Target, a MazG-like nucleotide pyrophosphohydrolase family protein from Azomonas agilis: MSRLRELLVDLESIAPVFSTTPLTSEQTEHLKRVAQIADSYMGTLTTGVSAIGWCMAAAADNKDFGLDADELVSLSWLRWLLQELGSLTMVMNDLSRGAEDRLSLAKKGAAQ

Starting binder, an 80-residue minibinder: DNDPFEKQKKYQKILEDGDLDDDETIALFLDMAILAIEILIEYYEELVKSKSDKDSKKDKKKIKKLKKKKKEFEKWKKKL

A model of the two together, with the target as the first chain:
């Protein structure tokens, strides 16, 4: 079962995003879970981008490696994969930031 | 075991221990790249489950391309 299912949410459906109104315990735990999971995916995805860069450098340095990898070293092939990884990373960042911002706004409201 | 965050922690610890030869290091980075591709596939698979067949056509196309990419990285790993 994928933890990604928990990230297929509109934050507004959990709580009004641009508001300082108090959160229920359920809303608070939901926002915390989304923020934590999204942040963890973001870290794993960015590490994967770095690993791809390392693999490309290793392939470039060792032509005897046995890879007839026009597809692997093609700018078009790699460009598309990096675009997809970057796009999902930004989705995860937006979710994590949005959830954390809402949690922070609730704290400001409570402090007043 | 199938938890991507536990896999990432495992891979990072192996890398930090620093006892890998060159081929083992490349294999580890290929595993990390494959993990990122698997996350992309899983993301689009979850989107497909939440959409109609008409609305998920582009997502299914991306899944197909990503699975091809994954197999190519796996093929590279086997040549080590």
């Amino acid at each position: 079962m994928s933890r990604l299912r928990e990230l297929l949410v509109d934050l507004e459906s959990i709580a009004p995003v641009f508001s300082t109104t108090p959160l229920t315990s359920e809303q608070t735990e939901h926002l915390k879970r989304v923020a934590q999971i999204a942040d963890s995916y973001m870290g794993t995805l960015t590490t994967g981008v770095s690993a791809i860069g390392w693999c490309m450098a290793a392939a470039a340095d060792n032509k005897d490696f046995g890879l007839d990898a026009d597809e692997l070293v093609s700018l078009s092939w790699l460009r598309w994969l990096l675009q997809e990884l970057g796009s999902l990373t930004m989705v995860m960042n937006d979710l994590s930031r949005g959830a954390e911002d809402r949690l922070s706004l609730a704290k400001k409201g409570a402090a007043q | 075991d199938n938890d991507p965050f536990e896999k990432q922690k495992k891979y990072q610890k192996i890398l930090e221990d620093g006892d890998l030869d060159d081929d083992e290091t490349i294999a580890l980075f290929l595993d990390m790249a494959i993990l990122a591709i698997e996350i992309l596939i899983e993301y689009y698979e979850e989107l497909v489950k939440s959409k109609s067949d008409k609305d998920s056509k582009k997502d299914k196309k991306k899944i197909k391309k990503l699975k091809k990419k994954k197999k190519e990285f796996e093929k590279w790993k086997k040549k080590l």

The site is a mostly helical, largely nonpolar surface. The binder's helix 1 lies near target S40, Y41 and T44. Its helix 2 runs from target W54 and A58, past A51 and I52, to L85, L88 and L8. Its helix 3 meets target W77, W80 and E84. All structures and binding outcomes here are computed, and none has experimental support. Every replacement is made in the binder.

## Mutant 1: position 42

In our computational screen, E to D at position 42 is predicted to leave binding about unchanged. Binder E42 only grazes target S2 and L4, and the shorter D42 grazes just L4. Binder E46 also loses contact with target L8. The charge is conserved and the position is peripheral, which probably explains the tolerance. The starting binder remains the best design so far.

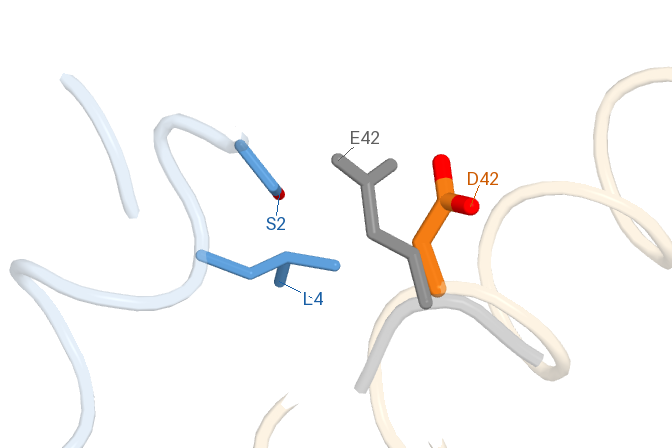
E to D at position 42 beside target S2 and L4, with the old side chain gray, the new one orange and target residues blue. The close-ups each come from a single predicted structure, whose polar contacts are dashed; only those that persist from model to model count as bonds in the text.

## Mutant 2: position 33

The mutant with A to V at position 33 is expected to bind about as well as the best design so far. Binder A33 rests against target I52, and V33 reaches A51 as well. This nonpolar patch appears to have room for a slightly larger side chain without rewarding it. A33 is retained.

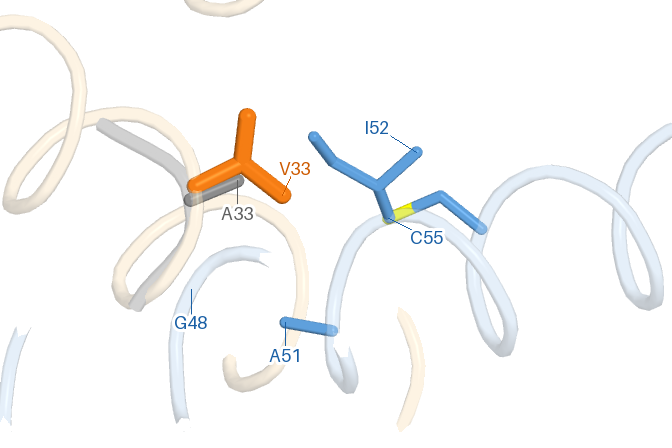
A to V at position 33, with target G48, A51, I52 and C55.

## Mutant 3: position 43

Swapping Y to K at position 43 is predicted to make a far weaker binder. Binder Y43 lies against target L8 and L88, whereas the mutant cannot be placed reliably on the target, so its contacts are unknown. A plausible cause is the exchange of a broad ring, well suited to covering leucines, for a flexible chain whose charge is costly to bury. Y43 stays.

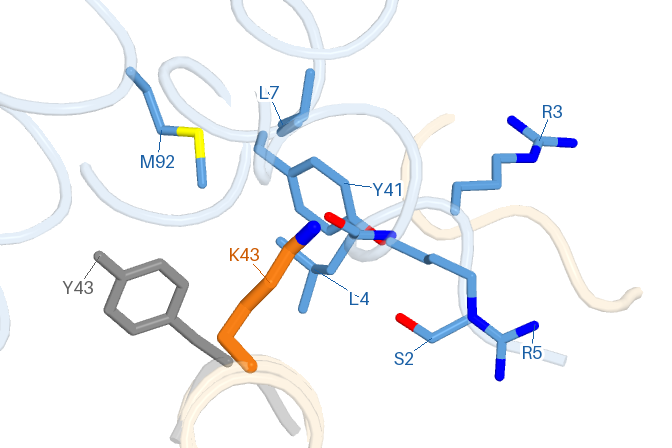
Y to K at position 43, laid onto the earlier design's pose, near target L4, R5, L7 and M92.

## Mutant 4: positions 4, 40 and 73

Predicted affinity falls sharply after P to F at position 4, L to F at position 40 and F to W at position 73. Binder F4 engages target Y41, which P4 only brushes. F40 keeps the contacts of L40 with target E84, L85 and L88 and adds L81, while W73 leaves target W77 for I52 and L72.

Elsewhere, binder Y44 and E46 lose their packing against target E84 and R5, respectively. The added bulk may disturb the fit of helix 2, but no single replacement can be blamed. None is kept.

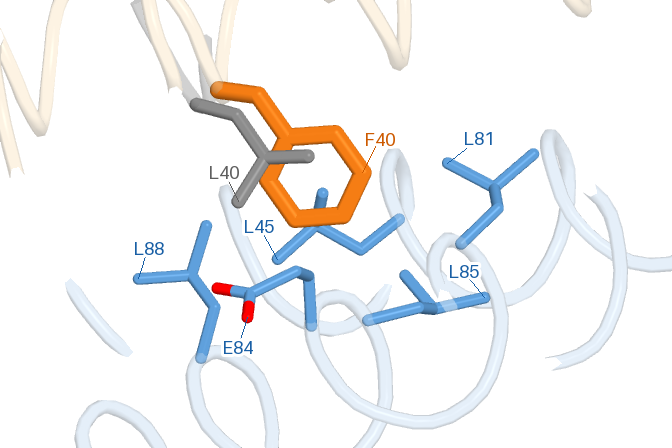
L to F at position 40, with target L45, L81, E84, L85 and L88.

## Mutant 5: positions 44, 65 and 76

Against the best design so far, a mutant with Y to N at position 44, K to V at position 65 and W to F at position 76 is predicted to be about equivalent. Binder N44 gives up the hydrogen bond and packing that Y44 has with target E84, while V65 still meets target W80. Of the pocket that holds binder W76 (target C55, A59, F65, L67 and L72), F76 reaches only F65. Binder F73 also loses target W77. The contacts do not explain why these losses cost so little, and the mutant is not adopted.

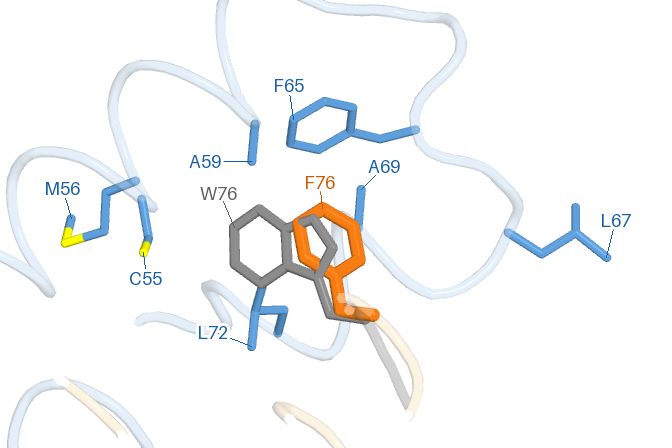
W to F at position 76, with target C55, A59, F65, L67 and L72.

## Mutant 6: position 5

The screen predicts essentially unchanged binding for F to H at position 5. Binder F5 covers target R3, S40 and Y41, whereas H5 contacts only S40, to which it forms a hydrogen bond. Binder P4 gains target Y41 and binder K75 forms a salt bridge with target D68, while binder E46 loses target L8. These gains and losses may roughly cancel. F5 stays.

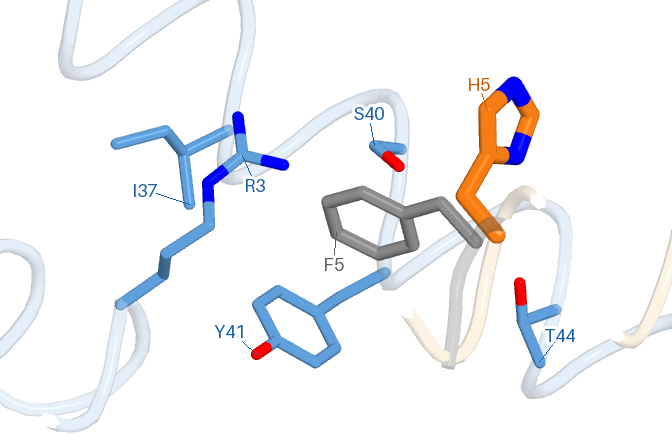
F to H at position 5, with target R3, S40, Y41 and T44.

## Mutant 7: positions 25, 26 and 29

The mutant with T to V at position 25, I to W at position 26 and F to I at position 29 is expected to bind much less avidly than the best design so far. Binder V25 lacks the steady contact of T25 with target W54. W26 still meets target W54, A58 and F65, and I29 still meets A51 and W54. Binder L30 loses target C55, and the distant binder F5 loses target R3 and Y41. Reshaping this end of helix 2 may shift the whole binder, though the responsible replacement is unknown. All are discarded.

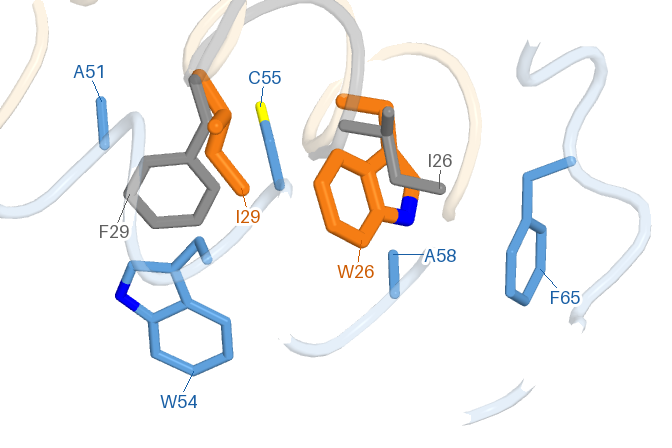
I to W at position 26 and F to I at position 29, with target A51, W54, A58 and F65.

## Mutant 8: positions 3, 40 and 62

Introducing D to N at position 3, L to V at position 40 and K to F at position 62 is expected to leave a much weaker binder. Binder N3 loses the salt bridge to target R3. F62 still lies against target W80 and E84 but cannot pair with the E84 charge. The shorter V40 keeps target L85 and L88 and no longer reaches E84.

Binder Y44 and E46 again lose packing against target E84 and R5, and new contacts from binder P4 and K79 do not compensate. Lost charge pairing and a poorer fit at position 40 are both plausible causes. The mutant is set aside.

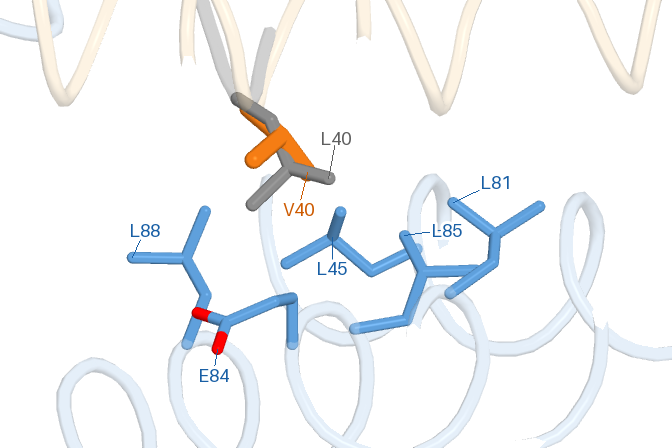
L to V at position 40, with target L81, E84, L85 and L88.

## Mutant 9: position 5

Computed affinity is about unchanged after F to I at position 5. Binder I5 retains target S40 and Y41 but not R3. Binder W76 gains target A58 as binder I26 loses it, and binder F73 loses target W77. An aromatic ring seems unnecessary at position 5, but I5 offers no advantage and is not kept.

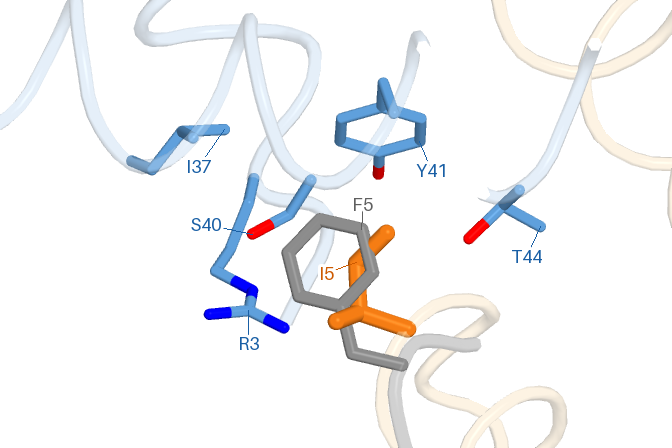
F to I at position 5, with target R3, S40 and Y41.

## Mutant 10: positions 5, 33 and 40

Compared with the best design so far, the combination of F to E at position 5, A to S at position 33 and L to E at position 40 is predicted to bind far more weakly. No dependable arrangement of the complex emerges. The original side chains give nonpolar cover to target Y41, I52, L85 and L88, and every replacement is more polar. Binder E40 would also put a negative charge beside target E84. That is a reasonable suspect, but it is not tested alone. None is carried forward.

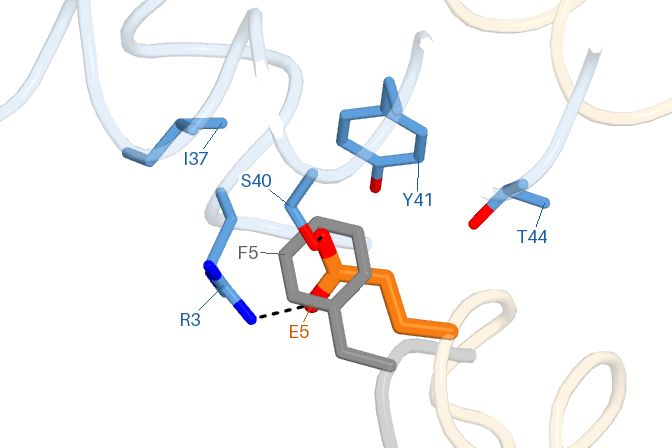
F to E at position 5, with target R3, S40, Y41 and T44.

## Mutant 11: position 5

In the screen, F to L at position 5 is predicted to leave binding much as it is. Binder L5 reproduces the contacts of F5 with target R3, S40 and Y41. Together with H5 and I5, this suggests that the position accepts varied uncharged side chains. The best design so far is unchanged.

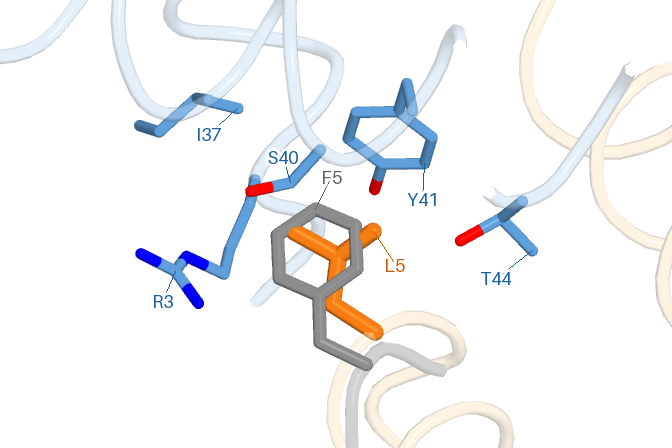
F to L at position 5, with target R3, S40 and Y41.

## Mutant 12: position 79

The mutant with K to F at position 79 is expected to match the best design so far in binding. Binder K79 donates a hydrogen bond to the backbone of target G66, whereas F79 merely skims target F65. Binder I26 also loses target F65. The hydrogen bond lies near the binder's end and may be too exposed to contribute much. K79 is retained.

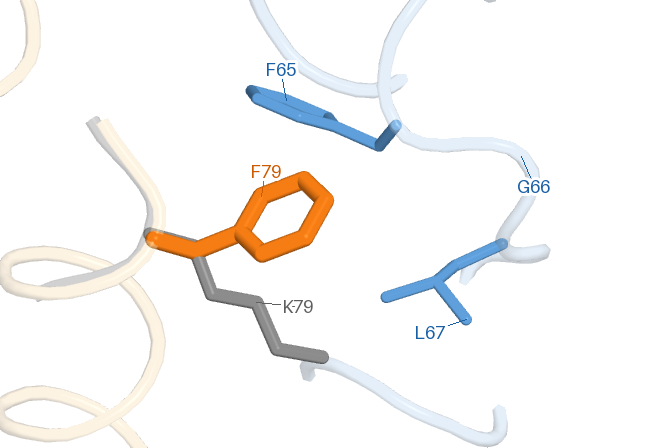
K to F at position 79, with target F65, G66 and L67.

## Mutant 13: positions 5, 39 and 72

Swapping F to V at position 5, I to V at position 39 and E to A at position 72 is predicted to give a stronger binder. Binder V5 keeps target S40 and Y41 but loses R3, and V39 keeps target Y41 and L45 but loses T44 in this model. Binder E72 sits close to the like charge of target E71, whereas A72 is neutral and lightly touches target L67, L72 and W77.

Binder K69 gains target L81, while binder I26, M32 and E46 lose target F65, A51 and L8, respectively. Relief of charge repulsion and an easier fit at position 39 are both possible explanations, and neither is isolated. This mutant becomes the best design so far.

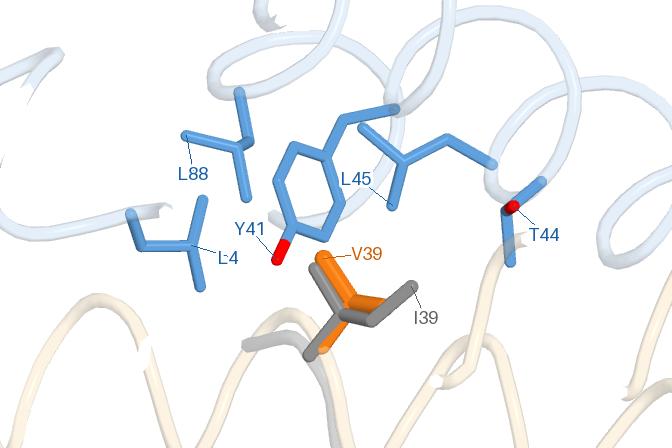
I to V at position 39, with target Y41, T44, L45 and L88.

## Mutant 14: positions 35, 68 and 69

Modelled affinity stays about the same after L to N at position 35, K to W at position 68 and K to N at position 69. Binder position 35 only grazes target T44 before and after. W68 settles against target V73, whereas K68 just brushes target E71. N69 keeps target W77 and L81 but loses W80 and the hydrogen bond to the W77 backbone.

Helix 1 also trades contacts: binder V5 leaves target S40 and Y41, Q8 exchanges target T44 for a hydrogen bond to the G43 backbone, and Y11 and L15 reach target T47. The changes appear to balance, and none is adopted.

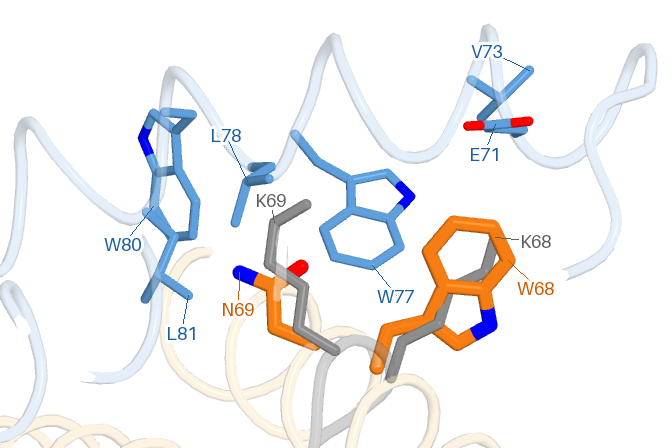
K to W at position 68 and K to N at position 69, with target V73, W77, W80 and L81.

## Mutant 15: position 30

Relative to the best design so far, L to A at position 30 gives stronger predicted binding. Binder L30 presses against target C55, which A30 scarcely reaches. Meanwhile binder F73 gains target I52 and binder E46 gains target L4. The gain belongs to this replacement alone, and one interpretation is that the smaller side chain lets neighboring surfaces settle closer. A30 joins V5, V39 and A72 in the best design so far.

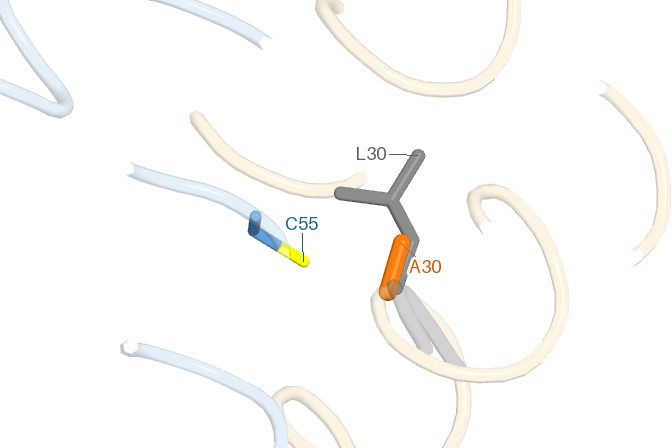
L to A at position 30, with target C55.

## Mutant 16: position 29

Our screen predicts no appreciable change in binding for F to M at position 29. Binder M29 meets target A51 and W54 just as F29 does, and binder E42 gains a hydrogen bond to target S2. A long, flexible nonpolar chain can apparently stand in for the ring. F29 stays.

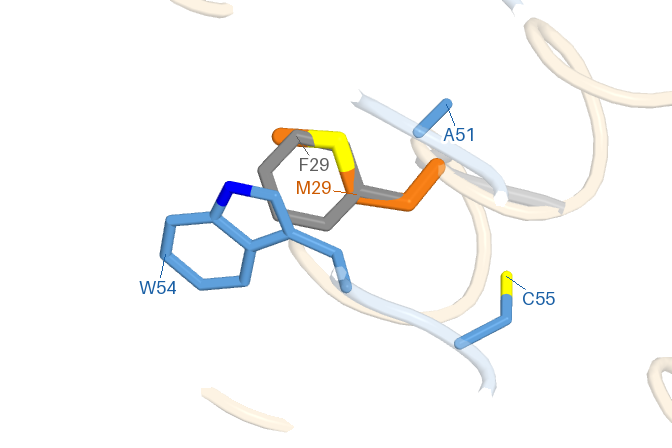
F to M at position 29, with target A51, W54 and C55.

## Mutant 17: positions 26, 35 and 39

The mutant with I to K at position 26, L to R at position 35 and V to I at position 39 is predicted to bind less avidly than the best design so far. Binder K26 keeps target A58, R35 only skims target Y41 and T44, and I39 meets the same target Y41, T44 and L45 as V39.

Binder V5 loses target S40 and Y41, and Q8 moves from target T44 to G43, while binder L15 gains target S50 and W54. The new charges or the extra bulk at position 39 could be responsible. The mutant is not kept.

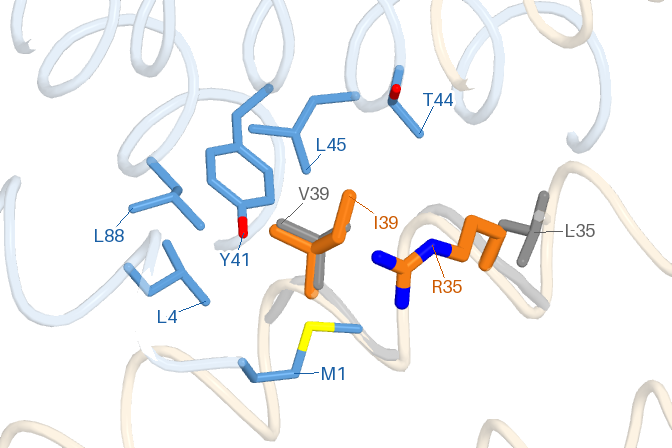
V to I at position 39 and L to R at position 35, with target Y41, T44 and L45.

## Mutant 18: positions 4, 33 and 39

Swapping P to V at position 4, A to V at position 33 and V to F at position 39 is expected to leave a weaker binder. Binder position 4 remains marginal, and V33 again adds target A51. F39 keeps target Y41 and L45, loses T44, and extends to L4, L88 and M92. However, binder A36, Y44 and E46 lose packing against target G48, E84 and S2, respectively. Because V33 alone is neutral in the starting binder, a ring at position 39 propping helix 2 away is the likelier cause, though unproven. None is retained.

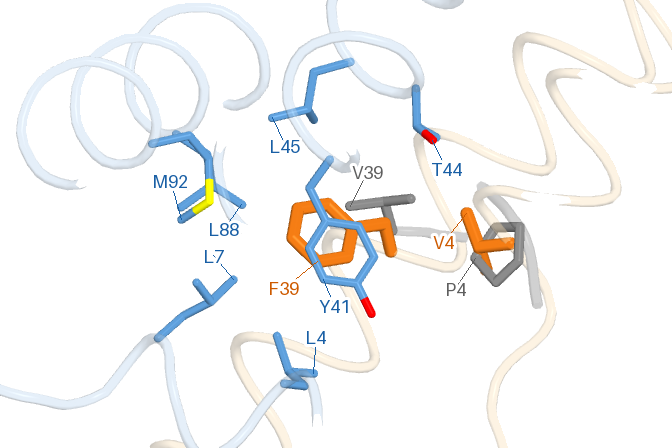
V to F at position 39 and P to V at position 4, with target L4, Y41, T44, L45, L88 and M92.

## Mutant 19: positions 29, 40 and 43

Predicted affinity is greatly reduced after F to M at position 29, L to F at position 40 and Y to R at position 43. The mutant has no reliable placement on the target. M29 is tolerated alone, so suspicion falls on F40 and R43, which replace side chains that both contact target L88. R43 repeats the positive charge of K43, and F40 also appears in mutant 4. The replacements are discarded.

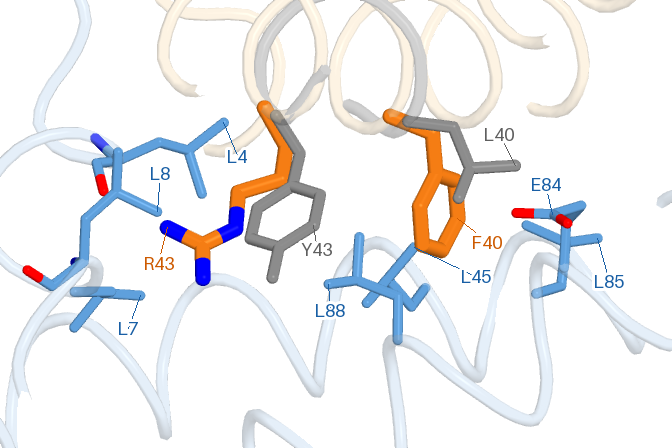
L to F at position 40 and Y to R at position 43, laid onto the earlier design's pose, with target L8, E84, L85 and L88.

## Overall design and target preferences

The best design overall is mutant 15: DNDPVEKQKKYQKILEDGDLDDDETIALFADMAILAIEVLIEYYEELVKSKSDKDSKKDKKKIKKLKKKKKAFEKWKKKL

It carries F to V at position 5, L to A at position 30, I to V at position 39 and E to A at position 72. Its interface is modelled with confidence, and it is predicted to bind more strongly than the starting binder.

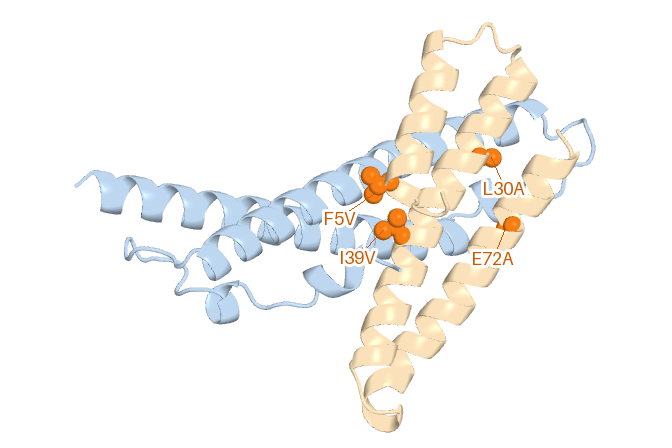
The final complex, with the target pale blue, the binder pale orange and side chains that differ from the start as orange spheres.

The predictions favor a closely fitting, nonpolar face on binder helix 2. They favor Y43 against target L8 and L88, and L40 against target E84, L85 and L88. Every mutant that changes either fares far worse, although position 40 is never changed alone. Small side chains suit the rest of this face: A30 near target C55, A or V at position 33 against target I52 and, less certainly, V39 against target Y41 and L45. Binder position 29 accepts F or M beside target W54.

Around this core, the favored design keeps binder I26 against target A58, salt bridges from binder D3 and K62 to target R3 and E84, and a neutral residue at binder position 72 near target E71. The separate value of these features is untested. Binder positions 5, 42 and 79 tolerate the single replacements tried. The predictions argue against positive charge at position 43 and, more tentatively, against departing from L at position 40 or adding bulk at position 39, even when a larger side chain reaches more of the target.